# Side-chain changes at a nanobody interface with an SGNH esterase domain

The target is an SGNH hydrolase-type esterase domain-containing protein from Actinomycetes.

Target sequence: MSAAAPTSPEAGPVTVLFLGDSFVAGVGDPTGLGWTTRLVADARAAGTDLTAYPLGVRRNTSADVLARWERETTARLPRAGRTGLVVSFGVNDATDGDDGGPRVAPDETVAHLRTLLAGSAERGLDVLVVGPPPIADERVNARIADVDARLRAEAAAHGVTAVEVLGPLLADGAWTAQVRDGGDGAHPGAEGYAALAALVRPAWRSWLAGLVVPHAPA

Starting nanobody, numbered sequentially like the target: QVQLVESGGGLVQAGGSLRLSCAASGSIFRIISMGWYRQAPGKQRELVAVIMSSGIPHYADSVEGRSTISSDNAKNTVYLQLSSLKPEDTAVYYCNALTLESPGSDEAERYWGQGTQVTVSS

A model of the two together, with the target as the first chain:
Amino acid sequence: MSAAAPTSPEAGPVTVLFLGDSFVAGVGDPTGLGWTTRLVADARAAGTDLTAYPLGVRRNTSADVLARWERETTARLPRAGRTGLVVSFGVNDATDGDDGGPRVAPDETVAHLRTLLAGSAERGLDVLVVGPPPIADERVNARIADVDARLRAEAAAHGVTAVEVLGPLLADGAWTAQVRDGGDGAHPGAEGYAALAALVRPAWRSWLAGLVVPHAPA
Amino acid sequence: QVQLVESGGGLVQAGGSLRLSCAASGSIFRIISMGWYRQAPGKQRELVAVIMSSGIPHYADSVEGRSTISSDNAKNTVYLQLSSLKPEDTAVYYCNALTLESPGSDEAERYWGQGTQVTVSS
């Protein structure tokens, strides 16, 4: 839909919930920012009246996020303005489960995203998907790549933007060094999270701009 | 402490049908999903079908178009109808449930049945 003219520069308030795992929580970043708060700071500096809820939980799989997303969202719905969800999971899904296979099968991870997207659409919530990042384990990263491709395809089928971060972060020296050498094999420090934020930033800006502009009635 | 009881396995002719069922019991706060995996000799366990508590189903490519998963949420029971059976469907079929054990839990728990053998002769 094209924007109506004239548009008001005084866009109304927006609320964003960041749902996901330890990467959404910013685990490993000594600044306390992670990638999500860096994006929030950018938006506020640009004048967006943004309320942001950081709701990452360590070790969460897609199943864990699916189990709590509706409760977390309902508790934080604003009286006025648009609400969006930024969703990122899949790393923990791809780690080893009890039988040596992934903790969550890739098709099941996709089913969890599909369910969340359907529920969000029913509630008028906009969604931005951020793909899972790599860790210091090539076997797990191969599983993450499969999950990421499937998640991007599912998001696209719903007209939802999904940001690929896996490939660029595998090629990023700060990410790979911090995850491998300075950490627990999974979590970067400040420089890695800044790189992740930079990858997401263009899609975040575009998506958020769509949230702050009132939509014409359908 | 969730228990899953499967039924409906056995020997079936190629081209035939089967209906598997699985009932969950025990200490369950909330079921997130129930479904079926299978494991053929020498292969890894693979998803067959899953249904979310919302009723949204998902099927693996290998069974799409010839399977139907459904649930009776009041009985914590899931059903899988699989038709046009092929010898390649021969496997042990495992019921699976994802559950939330308490309202404040931050992790889902996964439970497995003991498995039921399905053999498709040709």

All structures and outcomes here are computed, with the effect of each change inferred from a predicted complex rather than measured.

## CDR2 and the target helix around Ala111

In round 1, changing the binder's His58 to Thr is predicted to be a large gain for binding. This CDR2 histidine rests against the target's Asp107 and Ala111 and hydrogen-bonds to Arg114 and the Asp107 backbone. Threonine keeps the Asp107 packing and the Arg114 bond with a smaller side chain, which may let the binder settle differently. Although CDR2 loses some packing, the binder's Arg45 gains a salt bridge to target Asp99, and CDR3 gains contacts with target Ala63 and Arg71. This variant becomes the reference, the best design so far.

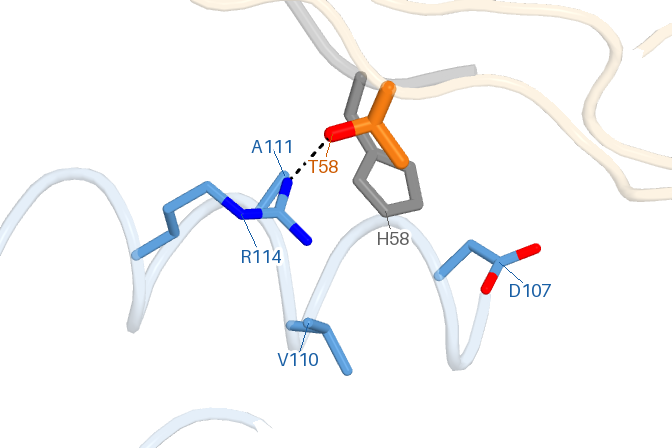
His58 to Thr, with the old side chain in gray, the new one in orange, and target residues including Asp107, Ala111 and Arg114 in blue. Only one of the repeated predictions is pictured each time, with dashes for its possible hydrogen bonds; the description keeps to bonds found in a majority of the models.

## CDR3 and the target surface around Asp64 and Arg71

If the binder's Glu107 is changed to Leu, as in round 2, the predicted result is impaired binding. The glutamate lies against target Asp64, whereas leucine only grazes Asp64 and Asn60. A hydrocarbon side chain probably has little to offer this polar patch, and Glu107 stays.

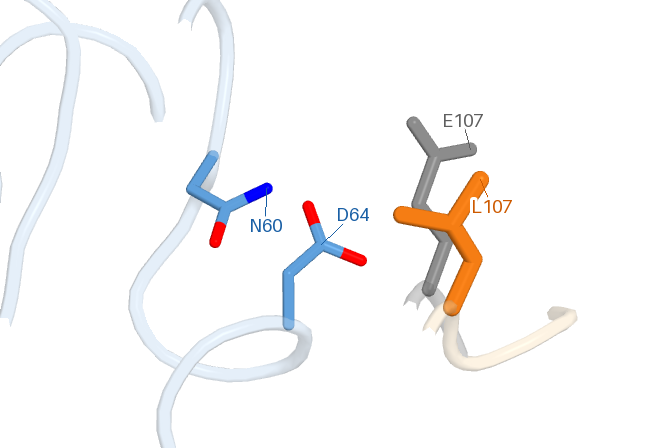
Glu107 to Leu, beside target Asn60 and Asp64.

Round 3 changes the binder's Asp106 to Tyr, which leaves predicted affinity about where it was. The aspartate forms a salt bridge with target Arg71 but also sits near the like charge of Glu72. Tyrosine gives up attraction and repulsion together and leans on target Val57 instead. These effects may roughly cancel, and the reference stands.

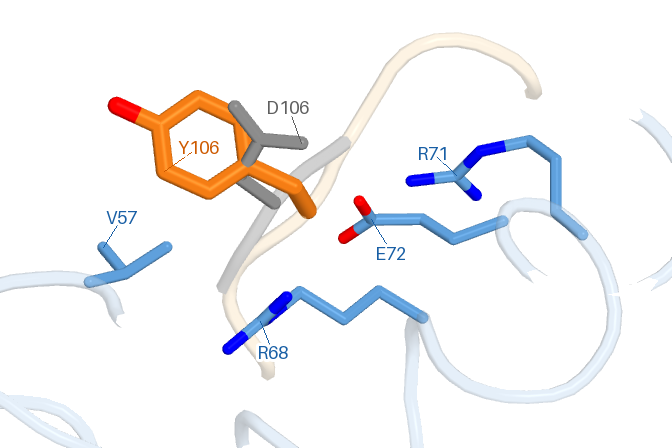
Asp106 to Tyr, with target Val57, Arg68, Arg71 and Glu72.

In round 4, the binder's Asp106 to Gln together with Ala108 to Arg is a large predicted loss for binding. The variant cannot be placed reliably on the target, so its contacts are unknown. In the reference, Ala108 fits against target Ala63 and its backbone bonds to Asp64. Arginine may be too long for that space, but its effect cannot be separated from the glutamine's. Neither change is kept.

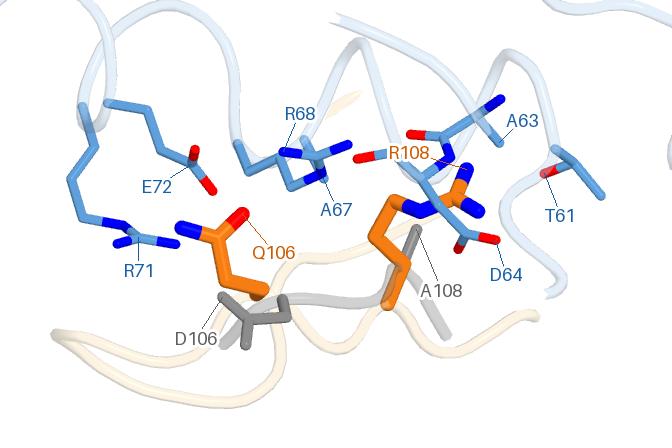
Asp106 to Gln and Ala108 to Arg, laid onto the reference pose near target Ala63, Asp64, Arg71 and Glu72.

With the binder's Gly104 changed to Phe in round 5, binding is expected to suffer. Both residues merely brush target Arg71, so the ring finds no real partner. Elsewhere some packing is gained, but binder Met52 leaves target His112 and binder Glu107 comes near the like charge of target Asp64. The loop may need glycine's flexibility, and Gly104 is retained.

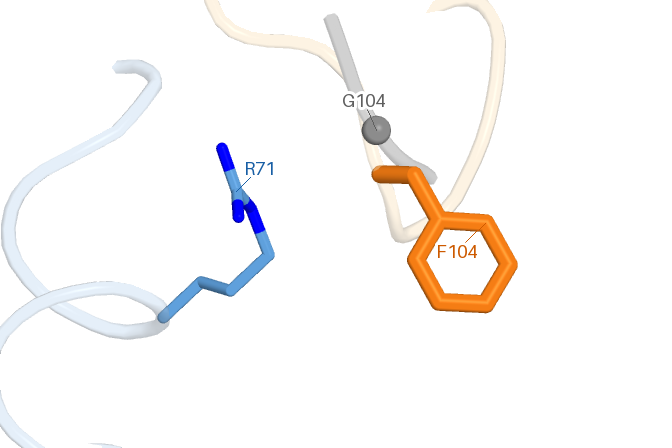
Gly104 to Phe, next to target Arg71.

Round 6 pairs the binder's Leu98 to Lys with Asp106 to Gly, and predicted affinity falls sharply. No dependable complex emerges. Lysine puts a charge where leucine meets the methyl group of target Ala63, while glycine removes the salt bridge to target Arg71 and may loosen the loop. Either could be responsible, and both are discarded.

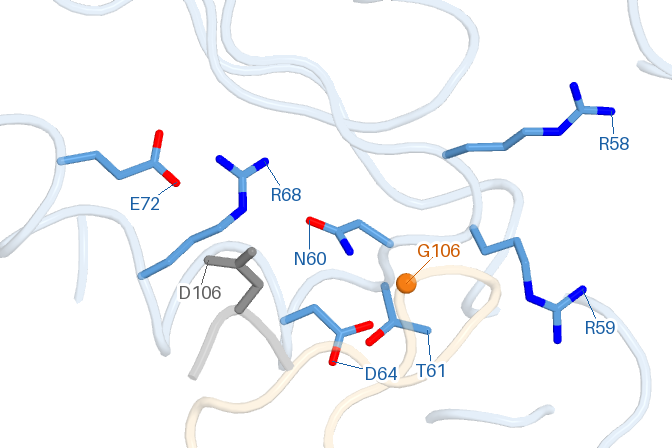
Asp106 to Gly, laid onto the reference pose among target residues including Asn60, Asp64, Arg68 and Glu72.

The binder's Asp106 to Thr, in round 7, is a predicted gain for binding. Like tyrosine, threonine gives up the bridge to target Arg71 and escapes the repulsion from Glu72, but it also makes a backbone hydrogen bond to target Asn60. Binder Thr58 gains packing against target Ala111, while binder Leu100 loses touch with target Ala67. Since removing the charge with tyrosine makes little difference, the benefit plausibly comes from how threonine positions the backbone. The reference now carries Thr58 and Thr106.

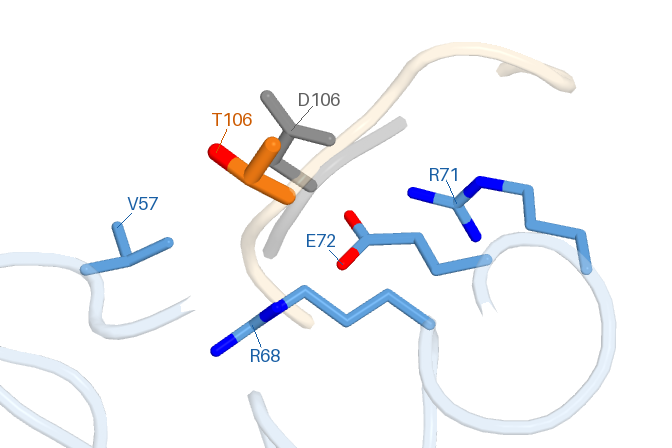
Asp106 to Thr, with target Val57, Arg68, Arg71 and Glu72.

## The contacts around target Thr115 and Ala63

When round 8 changes the binder's Met52 to Thr, the predicted result is severe impairment. The CDR2 methionine spans target His112 and Thr115. The shorter threonine touches and hydrogen-bonds to Thr115 but no longer reaches His112, and CDR3 loses contacts with target Ala63, Asp64 and Arg71. In this background the new bond apparently fails to make up for those losses, and the reference is unchanged.

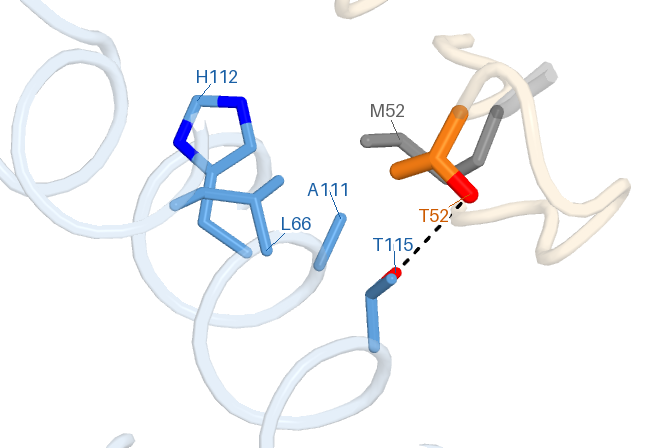
Met52 to Thr, facing target Leu66, Ala111, His112 and Thr115.

Round 9 combines the binder's Leu98 to Ile with Ser105 to Glu, which greatly weakens predicted affinity. Isoleucine preserves the contact with target Ala63, although binder Ala108 loses its own. Ser105 has a backbone hydrogen bond to target Arg71, whereas glutamate only skims that arginine and forms no salt bridge. The lost bond and the altered branching at position 98 are both possible causes, and neither change is adopted.

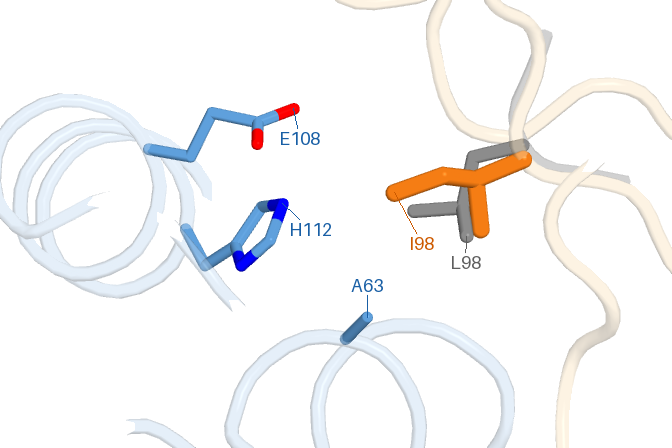
Leu98 to Ile, near target Ala63, Glu108 and His112.

In round 10, the binder's Ser54 to Asp is predicted to be neutral for binding. Serine and aspartate alike make only glancing contact with target Thr115, and packing against target Ala111 simply passes from binder Thr58 to Met52. The reference keeps its serine.

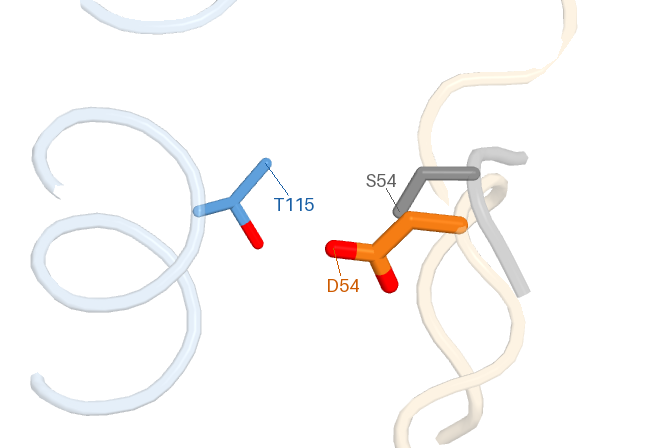
Ser54 to Asp, beside target Thr115.

If the binder's Pro57 becomes Thr, as in round 11, no real change in binding is expected. Either residue lies at the fringe of target Arg114, which probably explains the tolerance. Binder Ile56 picks up contact with target Thr115 to no evident benefit, and Pro57 stays.

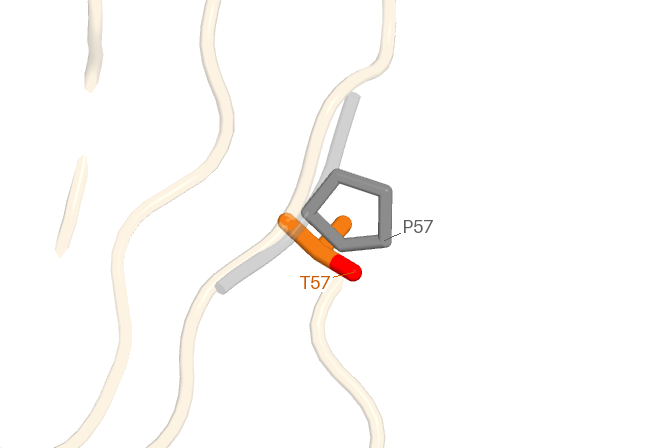
Pro57 to Thr, with no target residue near enough to be drawn.

Round 12 introduces the binder's Met52 to Thr and Ser54 to Asp together, and predicted affinity improves. Thr52 again hydrogen-bonds to target Thr115, but now nestles against Ala111 as well, and Asp54 closes up against Thr115. In CDR1, Arg30 gains a hydrogen bond to the backbone of target Ala67, though it also approaches the like charge of Arg71. CDR3 gives up its backbone bonds to Arg71 and the contact between Leu98 and target Ala63.

On the same reference, Thr52 alone is strongly unfavorable and Asp54 alone is neutral, so the benefit belongs to the combination. One possible reading is that together they seat CDR2 more closely on the helix. Both changes enter the reference.

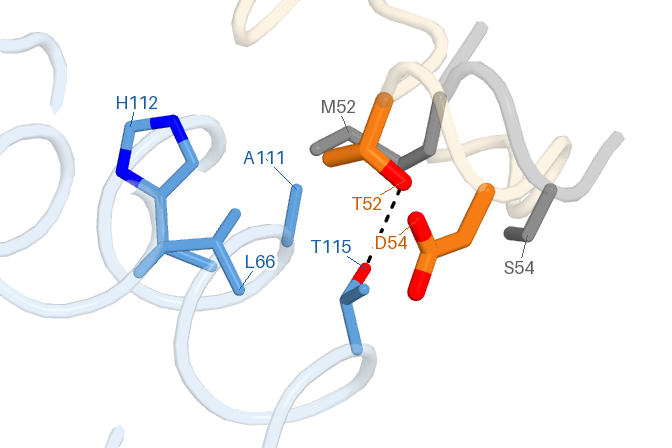
Met52 to Thr and Ser54 to Asp, with target Leu66, Ala111, His112 and Thr115.

The binder's Tyr59 to Asn, in round 13, is neutral for predicted binding. Neither side chain does more than graze target Asp107, so the ring seems to contribute little. Binder Arg30 gains packing against target Ala67, while binder Asp61 drifts near the like charge of target Asp107. The change is not carried forward.

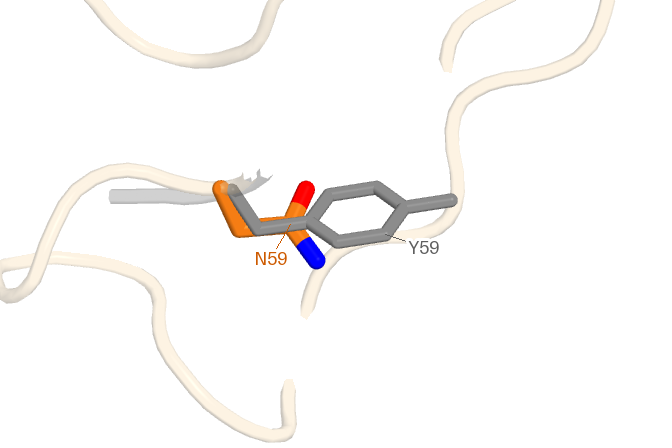
Tyr59 to Asn, with no target residue within drawing range.

With the binder's Ile56 changed to Val and Ala108 to Pro in round 14, binding is expected to be greatly impaired. Valine still touches target Arg114 but falls short of Thr115. Proline lies against target Ala63, Asp64 and Ala67, but it has no amide hydrogen, and the backbone bond to Asp64 disappears. Binder Glu107 also loses the salt bridge to target Arg59 that it makes in the current reference, and binder Arg30 trades target Ala67 for a bridge to Glu70. The loss cannot be assigned to either change alone, and both are dropped.

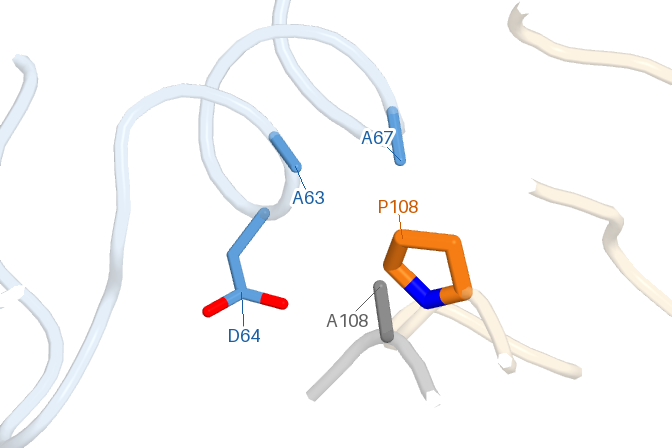
Ala108 to Pro, against target Ala63, Asp64 and Ala67.

## The target's Arg59, Ala67 and Glu108

Round 15 changes the binder's Leu100 to Phe and Glu107 to Asp, which sharply lowers predicted affinity. The modelled placement is too uncertain to interpret. Phenylalanine may crowd target Ala67, where leucine fits, and aspartate may be too short to reach target Arg59. These possibilities remain unresolved, and the reference stands.

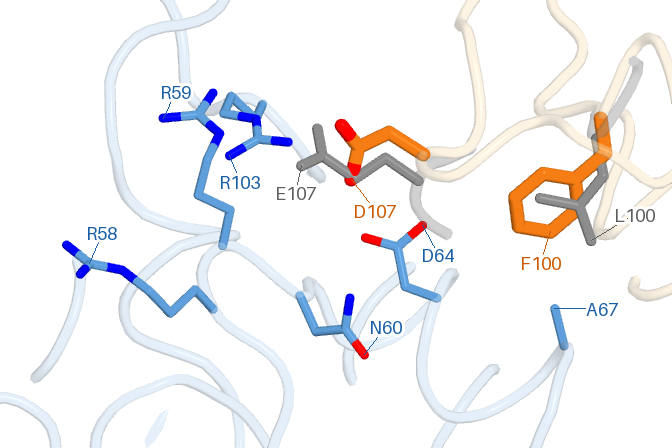
Leu100 to Phe and Glu107 to Asp, among target residues including Arg59, Asn60, Asp64 and Ala67.

In round 16, the binder's Arg110 to Glu is a large predicted loss for binding. This CDR3 arginine forms a salt bridge with target Glu108 and a hydrogen bond to the backbone of target Arg103. After the charge reversal, the nanobody takes a different pose, with Glu110 near target Ser2, Asp42 and Arg205. Its new bridge to Arg205 is best read as a by-product of displacement from a site where it would face another acid. Arg110 is retained.

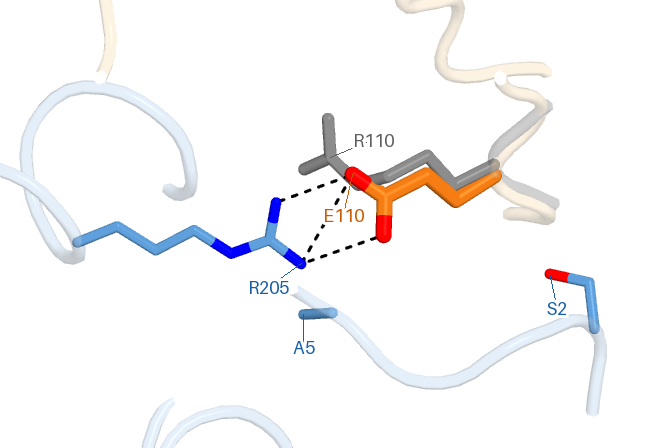
Arg110 to Glu, with the old binder laid onto the new pose near target Ser2, Ala5 and Arg205.

When round 17 changes the binder's Val50 to Leu and Leu98 to Phe, the predicted result is severe impairment. Leu50 reaches target Ala111 as well as Glu108, and Phe98 presses against target Ala63 and His112, which Leu98 only brushes in this reference. However, CDR2 loses the Thr52 contact with target Ala111, the Thr58 contact with target Asp107 and the Pro57 backbone bond to target Arg114. The added bulk, at one position or both, may prop the loop away from the helix. Neither change is kept.

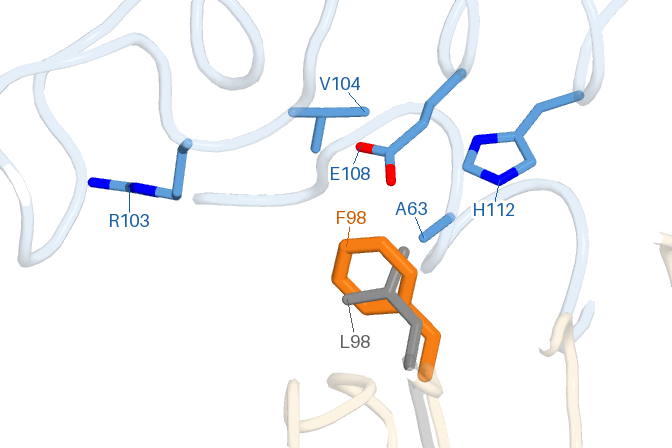
Leu98 to Phe, with target Ala63, Arg103, Val104, Glu108 and His112.

## The interface as a whole

The best design is that of round 12, which carries Met52 to Thr, Ser54 to Asp, His58 to Thr and Asp106 to Thr. Its interface is modelled with confidence, and it is predicted to bind far better than the starting nanobody.

Final sequence: QVQLVESGGGLVQAGGSLRLSCAASGSIFRIISMGWYRQAPGKQRELVAVITSDGIPTYADSVEGRSTISSDNAKNTVYLQLSSLKPEDTAVYYCNALTLESPGSTEAERYWGQGTQVTVSS

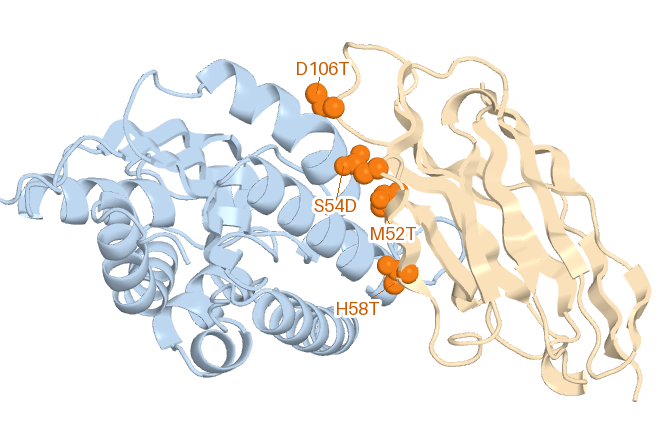
The final complex, with the target in pale blue, the binder in pale orange and the side chains that differ from the start as orange spheres.

Along the target helix from Asp107 to Thr115, the predictions favor compact polar side chains in CDR2. These are Thr58, bonded to target Arg114, and Thr52 at target Thr115, the latter only in company with Asp54. The binder's Leu47, Val50 and Ile56 supply packing around them. Target Glu108 calls for a positive partner, Arg110, and also accepts a hydrogen bond from the binder's Tyr37.

On the other side of the site, the binder's Ile32 and Leu100 provide aliphatic cover for the target surface around Ala67. The predictions favor a CDR3 with glycine at 104, threonine at 106, glutamate at 107 facing target Arg59, and a backbone able to bond to target Asn60 and Asp64. Binder positions 57 and 59 tolerate the substitutions tried.

The changes to avoid are an acid at binder position 110, leucine at 107, phenylalanine at 104 and Thr52 without its partner. Extra bulk at 50, 98 or 100 and replacement of Ala108 also look unfavorable, although that evidence comes only from paired changes.